The target was DNA polymerase III subunit epsilon.

Target sequence: MDPELLSLLVTRTMPFGKYQGRLIADLPGPYLAWFARKGFPPGELGRLLALMLELDHNGLSSLLTPLRQSAGKPSDKSQGKPAGKSAGKSVGKP

Starting nanobody, numbered sequentially along the chain: QVQLVESGGGLVQAGGSLRLSCAASGSISNVLLSGWYRQAPGKQRELVAAIFYNGIIVYADSVKGRFTLSRDNAKNTVYLQMNSLKPEDTAVYYCNVLRDRFYWGQGTQVTVSS

Structure prediction before any mutation:
Amino acid sequence: MDPELLSLLVTRTMPFGKYQGRLIADLPGPYLAWFARKGFPPGELGRLLALMLELDHNGLSSLLTPLRQSAGKPSDKSQGKPAGKSAGKSVGKP
Amino acid sequence: QVQLVESGGGLVQAGGSLRLSCAASGSISNVLLSGWYRQAPGKQRELVAAIFYNGIIVYADSVKGRFTLSRDNAKNTVYLQMNSLKPEDTAVYYCNVLRDRFYWGQGTQVTVSS
């Protein structure tokens, strides 16, 4: 089991179907339950859907909030400039 | 494949403390999260506290500031320190871990008398 699998719930999107483009973590519980009845897709997508259903079924979906903030909020990219960072920062050094 | 054994439950007066332990028969350093749930008679099972593989801990609002979750990976054990107990904390407490699915312990009864 890849321990990073939980972060993928908040970074990967559904690649097809009624909720195409929505984060896996944002899929409705009934939609996830439908996959459990019909069979999950093979591969990583199926594992993510099954894991998300397990969290939803146990009432743990809100636990993903810290992961959303560490993985999903882009830094401010209003136009590039990563550079910019003007430097900063600096750890205080003399 | 993961066997979990809870201990530390019992009867305690309101305002008292208990420490629950959950020993796992296999390694828990690779689980996605582990934690404690509780179920009172006639109610649904609810989250009490959980710790993620990366060390983030979350608590139910009803126990914040009173309960403390910790994990000892070398001993494959998760602990729940429960302070300032109230009668509404009375429930069966279940330890769990999440790998490919949730695995649950058998539960330990906590009863808080007024």
């Amino acid at each position: 089991m890849d321990p990073e699998l939980l972060s993928l719930l908040v970074t990967r999107t559904m690649p097809f179907g009624k909720y195409q483009g929505r984060l896996i973590a944002d899929l409705p519980g009934p939609y996830l339950a439908w996959f459990a009845r019909k069979g999950f897709p093979p591969g990583e997508l199926g594992r993510l859907l099954a894991l998300m259903l397990e969290l939803d079924h146990n009432g743990l979906s809100s636990l993903l909030t810290p992961l959303r903030q560490s993985a999903g909020k882009p830094s401010d990219k209003s136009q590039g400039k990563p550079a910019g960072k003007s430097a900063g920062k600096s750890v205080g050094k003399p | 494949q993961v066997q979990l054994v809870e201990s530390g439950g019992g009867l305690v007066q309101a305002g008292g403390s208990l420490r629950l332990s959950c020993a796992a028969s296999g390694s828990i350093s690779n689980v996605l999260l582990s934690g404690w749930y509780r179920q009172a008679p006639g109610k649904q099972r609810e989250l009490v506290a959980a710790i993620f593989y990366n060390g983030i801990i979350v608590y139910a609002d009803s126990v914040k500031g009173r309960f403390t979750l910790s994990r000892d990976n070398a001993k494959n054990t998760v602990y729940l320190q429960m302070n300032s107990l109230k009668p509404e904390d009375t429930a069966v407490y279940y330890c769990n871990v999440l790998r490919d699915r949730f695995y649950w312990g058998q539960g330990t009864q906590v009863t808080v008398s007024s």

All structures and outcomes here were computed, and no experiment backs any judgment about binding.

## Arginine at 102

We begin in the binder's CDR3, with phenylalanine 102 to arginine. Phe102 lay against the target's Glu54, Leu55, Asn58 and Leu60, and its backbone hydrogen-bonded to Glu54. The variant scored far below the parent sequence. No reliable complex emerged, probably because a charged side chain suited those leucines poorly.

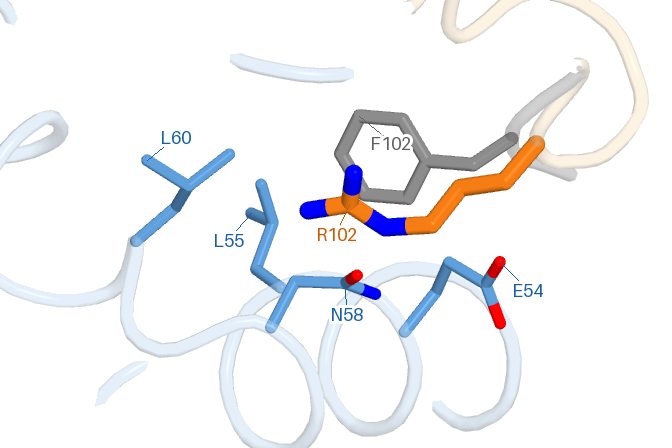
Phenylalanine 102 to arginine, overlaid on the parent's pose, with the old side chain gray, the new one orange and target Glu54, Leu55, Asn58 and Leu60 blue. Here and below, any dashes link polar atoms that lie close in one sampled model; the text counts only contacts that most of the models share.

## Positions 53 and 99

Two swaps came together: tyrosine 53 to phenylalanine in CDR2, and arginine 99 to tyrosine in CDR3. Tyr53 rested on the target's Pro3 and Glu4, while Arg99 grazed its Met1. The result was about level with the parent. Phe53 kept both contacts, suggesting the hydroxyl was dispensable, and Tyr99 settled against Met1 to no evident benefit.

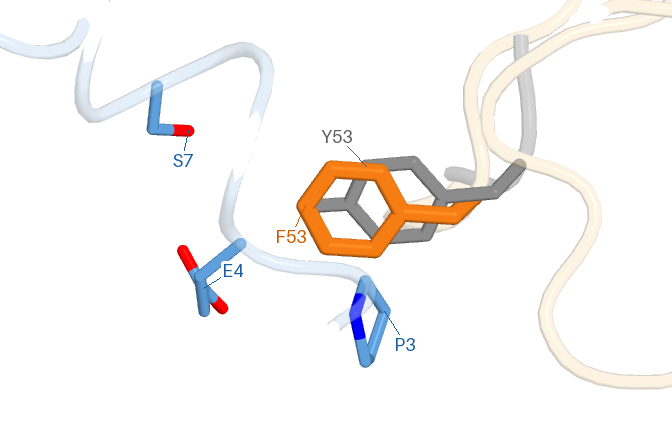
Tyrosine 53 to phenylalanine, beside target Pro3, Glu4 and Ser7.

## Asparagine at 102

Phenylalanine 102 to asparagine replaced the ring lying on the target's Leu55 and Leu60. This scored far below the parent, with no dependable pose. A short polar amide presumably could not cover those leucines.

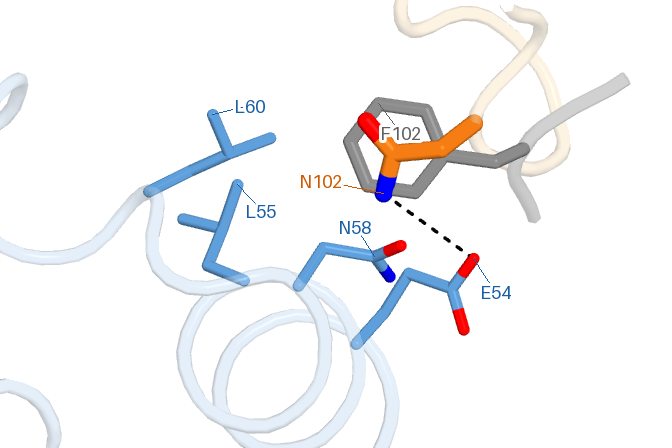
Phenylalanine 102 to asparagine, with target Glu54, Leu55, Asn58 and Leu60.

## Positions 58 and 99

Next came valine 58 to asparagine in CDR2, with arginine 99 to leucine. The old residues only brushed the target's Leu63 and Met1, respectively. The pair left the standing essentially unchanged. The binder's Asn58 reached target Pro66 and Leu99 stayed marginal, so both positions seemed peripheral.

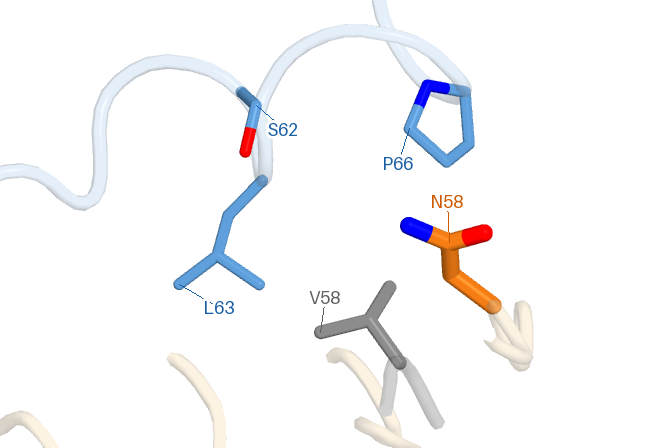
Valine 58 to asparagine, near target Ser62, Leu63 and Pro66.

## Leucine at 58

Valine 58 to leucine lengthened a side chain that just reached the target's Leu63. It scored on a par with the parent. Leu58 met both Leu63 and Pro66, but extra hydrophobic contact here apparently counted for little.

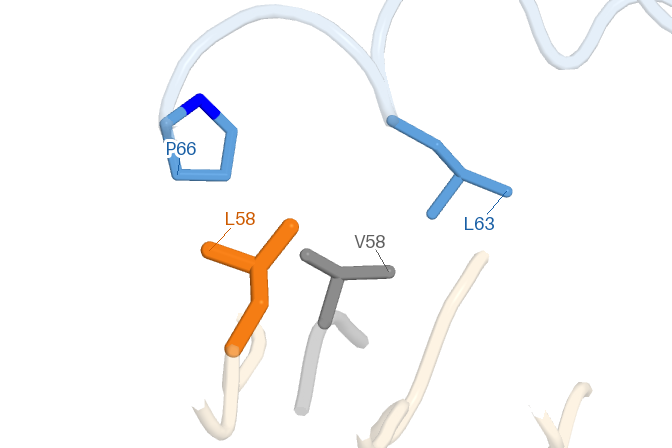
Valine 58 to leucine, with target Leu63 and Pro66.

## Methionine at 102

Phenylalanine 102 to methionine put a flexible, nonpolar chain where the ring met the target's Leu55 and Leu60. The variant fell below the parent, though less steeply than with arginine or asparagine. Its placement was again uncertain, suggesting that hydrophobicity helped but the ring's shape mattered too.

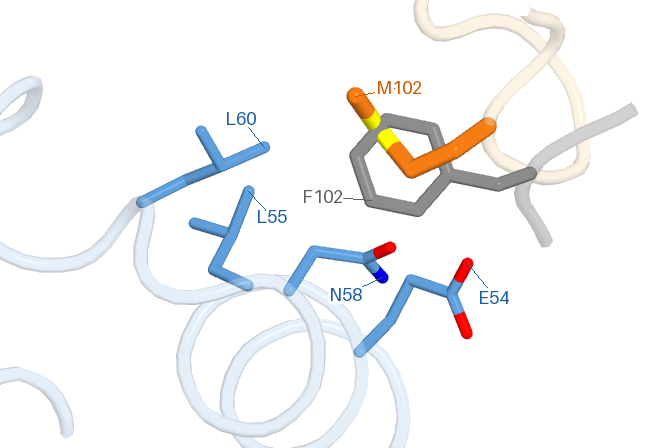
Phenylalanine 102 to methionine, with target Glu54, Leu55, Asn58 and Leu60.

## Position 100

Aspartate 100 to glutamate altered a CDR3 residue that skimmed the target's Met1. The two designs scored about alike. Glu100 remained just as peripheral, with the same charge and no new partner.

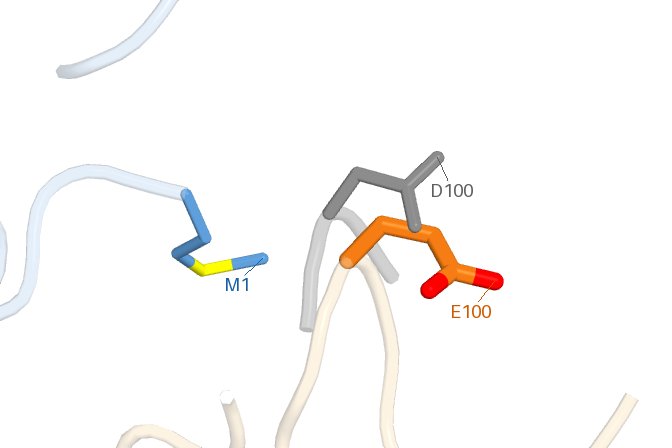
Aspartate 100 to glutamate, near target Met1.

## Positions 54 and 99

This variant combined asparagine 54 to arginine in CDR2 with arginine 99 to leucine. Asn54 had faint contact with the target's Leu67, as Arg99 did with its Met1. It scored above the parent, and both swaps were carried forward.

Arg54 formed a salt bridge with target Glu4, while Leu99 only grazed Met1 and Leu51. The binder's Leu98 and Trp104 also gained contacts with target Leu6 and Leu60, though its Phe52 left Leu63. The charge pair was the likelier cause, since Leu99 had appeared earlier without benefit, but neither swap was tried alone.

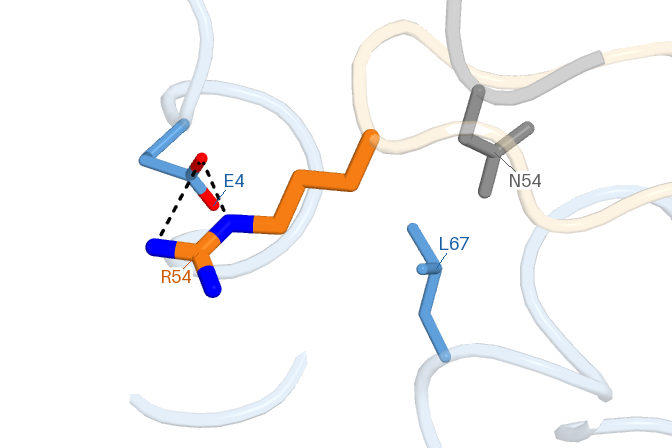
Asparagine 54 to arginine, with target Glu4 and Leu67.

## Position 32

In CDR1, leucine 32 to glutamine changed a residue nestled among the target's Met1, Pro3, Leu6 and Leu51. It came in below the parent. Gln32 kept Pro3 and hydrogen-bonded to the backbone of target Leu5, but lost the other three partners. One polar bond apparently could not repay the lost hydrophobic packing.

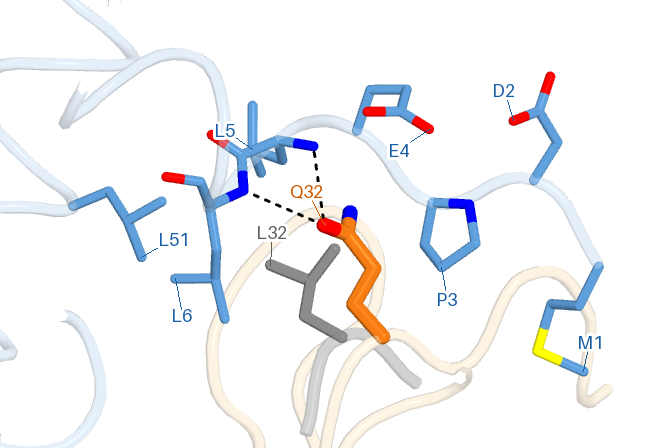
Leucine 32 to glutamine, among target Met1 through Leu6 and Leu51.

## Position 52

Phenylalanine 52 to tyrosine added a hydroxyl to a CDR2 ring then touching the target's Leu6, Pro66 and Leu67. This scored above the parent and took its place. Tyr52 lay against Leu63 and Leu67 and hydrogen-bonded to the Leu63 backbone, while the binder's Leu33 picked up Leu6. The likely advantage was gaining a polar anchor while keeping an aromatic ring.

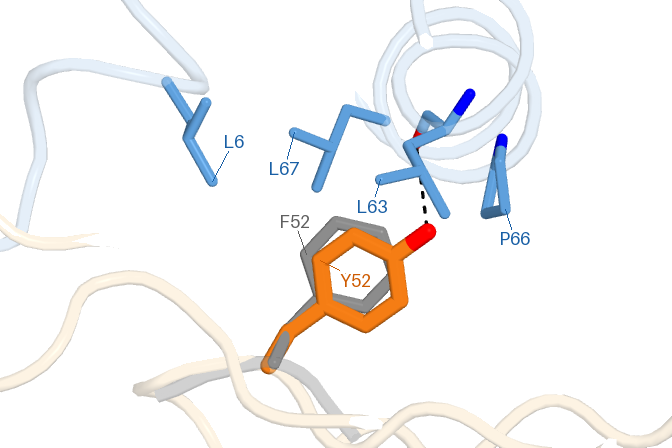
Phenylalanine 52 to tyrosine, with target Leu6, Leu63, Pro66 and Leu67.

## Position 56

Isoleucine 56 to leucine reshaped a CDR2 residue in glancing contact with the target's Ser70. The variant ranked above the parent and was kept. Leu56 itself only brushed target Pro66, so its own contacts did not explain the gain. Elsewhere, the binder's framework Arg45 acquired a hydrogen bond to the backbone of target Asn58.

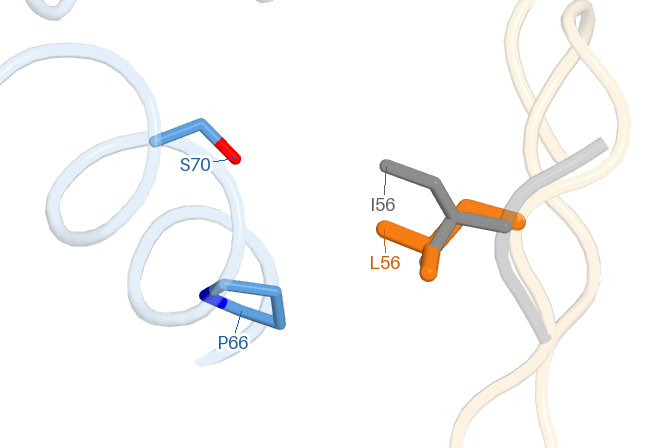
Isoleucine 56 to leucine, near target Pro66 and Ser70.

## Positions 33 and 52

Leucine 33 to isoleucine in CDR1 accompanied tyrosine 52 to asparagine. Leu33 touched the target's Leu6 and Leu63, and Tyr52 held its Leu63 and Leu67. Together they scored far below the parent. No trustworthy pose was found. Losing the ring or altering the branching could each have spoiled the fit around Leu63.

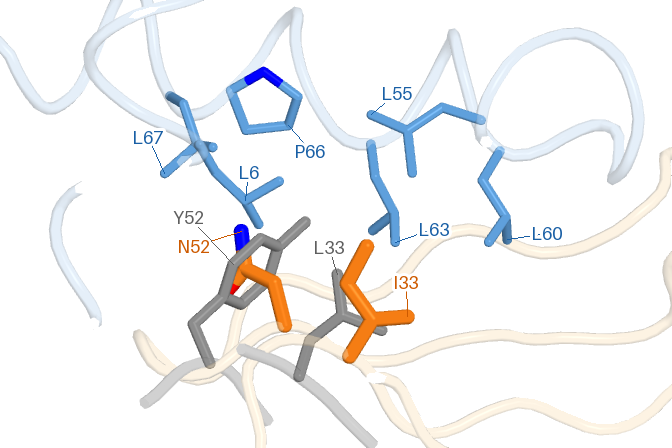
Leucine 33 to isoleucine and tyrosine 52 to asparagine, with target residues including Leu6, Leu63 and Leu67.

## Positions 53 and 58

Then came tyrosine 53 to valine and valine 58 to threonine. At this stage, Tyr53 rested on the target's Pro3 and Val58 on its Pro66. The variant scored above the parent, and both swaps stayed. Each new residue kept its proline contact, while the binder's Trp104 lost a hydrogen bond to target Asn58. A large ring at 53 seemed unnecessary, but the contacts did not account for the gain.

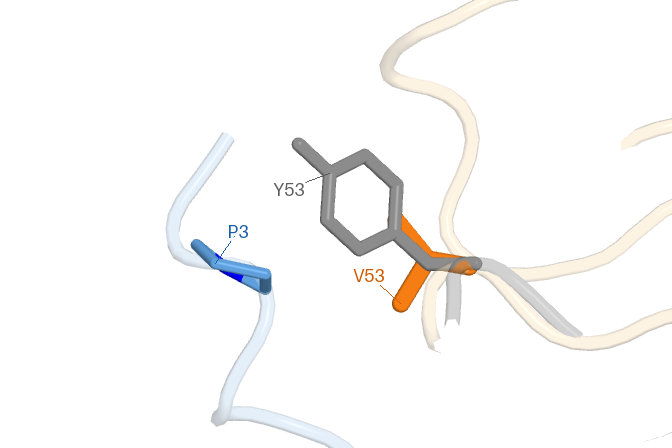
Tyrosine 53 to valine, beside target Pro3.

## Positions 99 and 101

In CDR3, leucine 99 to tyrosine was paired with arginine 101 to asparagine. Leu99 skimmed the target's Met1 and Leu51, and Arg101 leaned on its Glu54. The pair landed far below the parent.

Tyr99 met Met1, but Asn101 hardly reached Glu54, and the binder's Phe102 lost both its backbone bond to Glu54 and its contact with Leu63. Since Tyr99 had been tolerated earlier, removing the long, positive arginine beside the glutamate was the likelier cause, though it was not isolated.

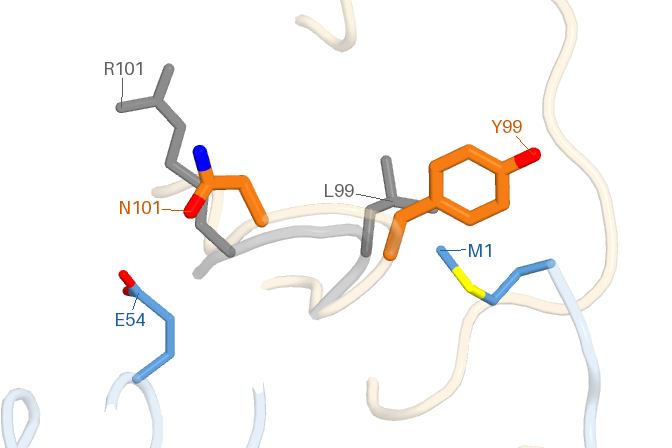
Leucine 99 to tyrosine and arginine 101 to asparagine, with target Met1 and Glu54.

## Position 98

Leucine 98 to arginine changed a CDR3 residue seated on the target's Leu51. The variant scored far below the parent and could not be placed reliably. Burying a charge against that leucine was probably too costly.

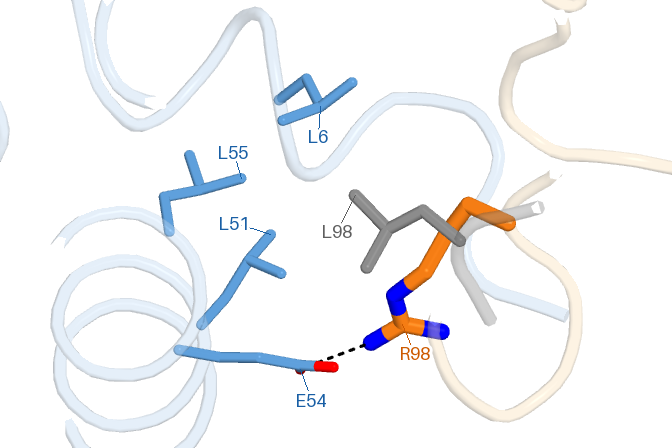
Leucine 98 to arginine, with target Leu6, Leu51, Glu54 and Leu55.

## Tryptophan at 102

Phenylalanine 102 to tryptophan enlarged a ring that by now touched the target's Glu54, Leu55, Asn58, Leu60 and Leu63. It ranked far below the parent, without a credible pose. The indole was plausibly too bulky, so this site seemed to require the right size as well as nonpolar character.

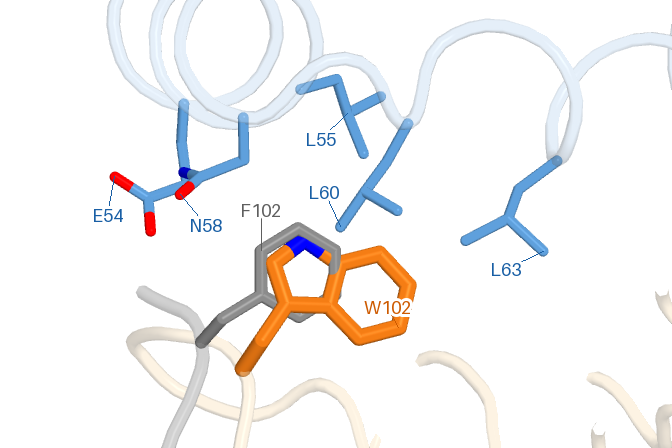
Phenylalanine 102 to tryptophan, with target Glu54, Leu55, Asn58, Leu60 and Leu63.

## What the predictions favored

The best design carried Tyr52, Val53, Arg54, Leu56, Thr58 and Leu99. It scored far above the start, with a confidently predicted interface.

Its sequence: QVQLVESGGGLVQAGGSLRLSCAASGSISNVLLSGWYRQAPGKQRELVAAIYVRGLITYADSVKGRFTLSRDNAKNTVYLQMNSLKPEDTAVYYCNVLLDRFYWGQGTQVTVSS

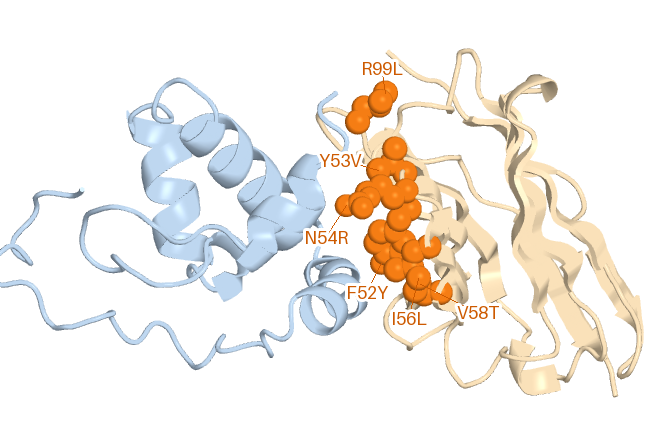
The whole final complex, with the target pale blue, the binder pale orange and the changed side chains as orange spheres.

The predictions favored closely fitted hydrophobic side chains over the target's helical leucines. The binder's Phe102 covered Leu55, Leu60 and Leu63, its Leu98 met Leu51, and its Leu32 and Leu33 bridged Leu6 to Leu51 and Leu63. Framework Tyr37, Leu47 and Trp104 added cover on target Leu60 and Leu63, though they were never varied.

Around that core, the models preferred a tyrosine at binder position 52, bonding to the target's Leu63 backbone. They also appeared to favor arginines at 54 and 101, facing target Glu4 and Glu54. Binder positions 53, 58, 99 and 100 were more permissive. The changes to avoid were polar or charged residues at 32 and 98, any of the tested replacements for Phe102, and probably short side chains at 52 and 101.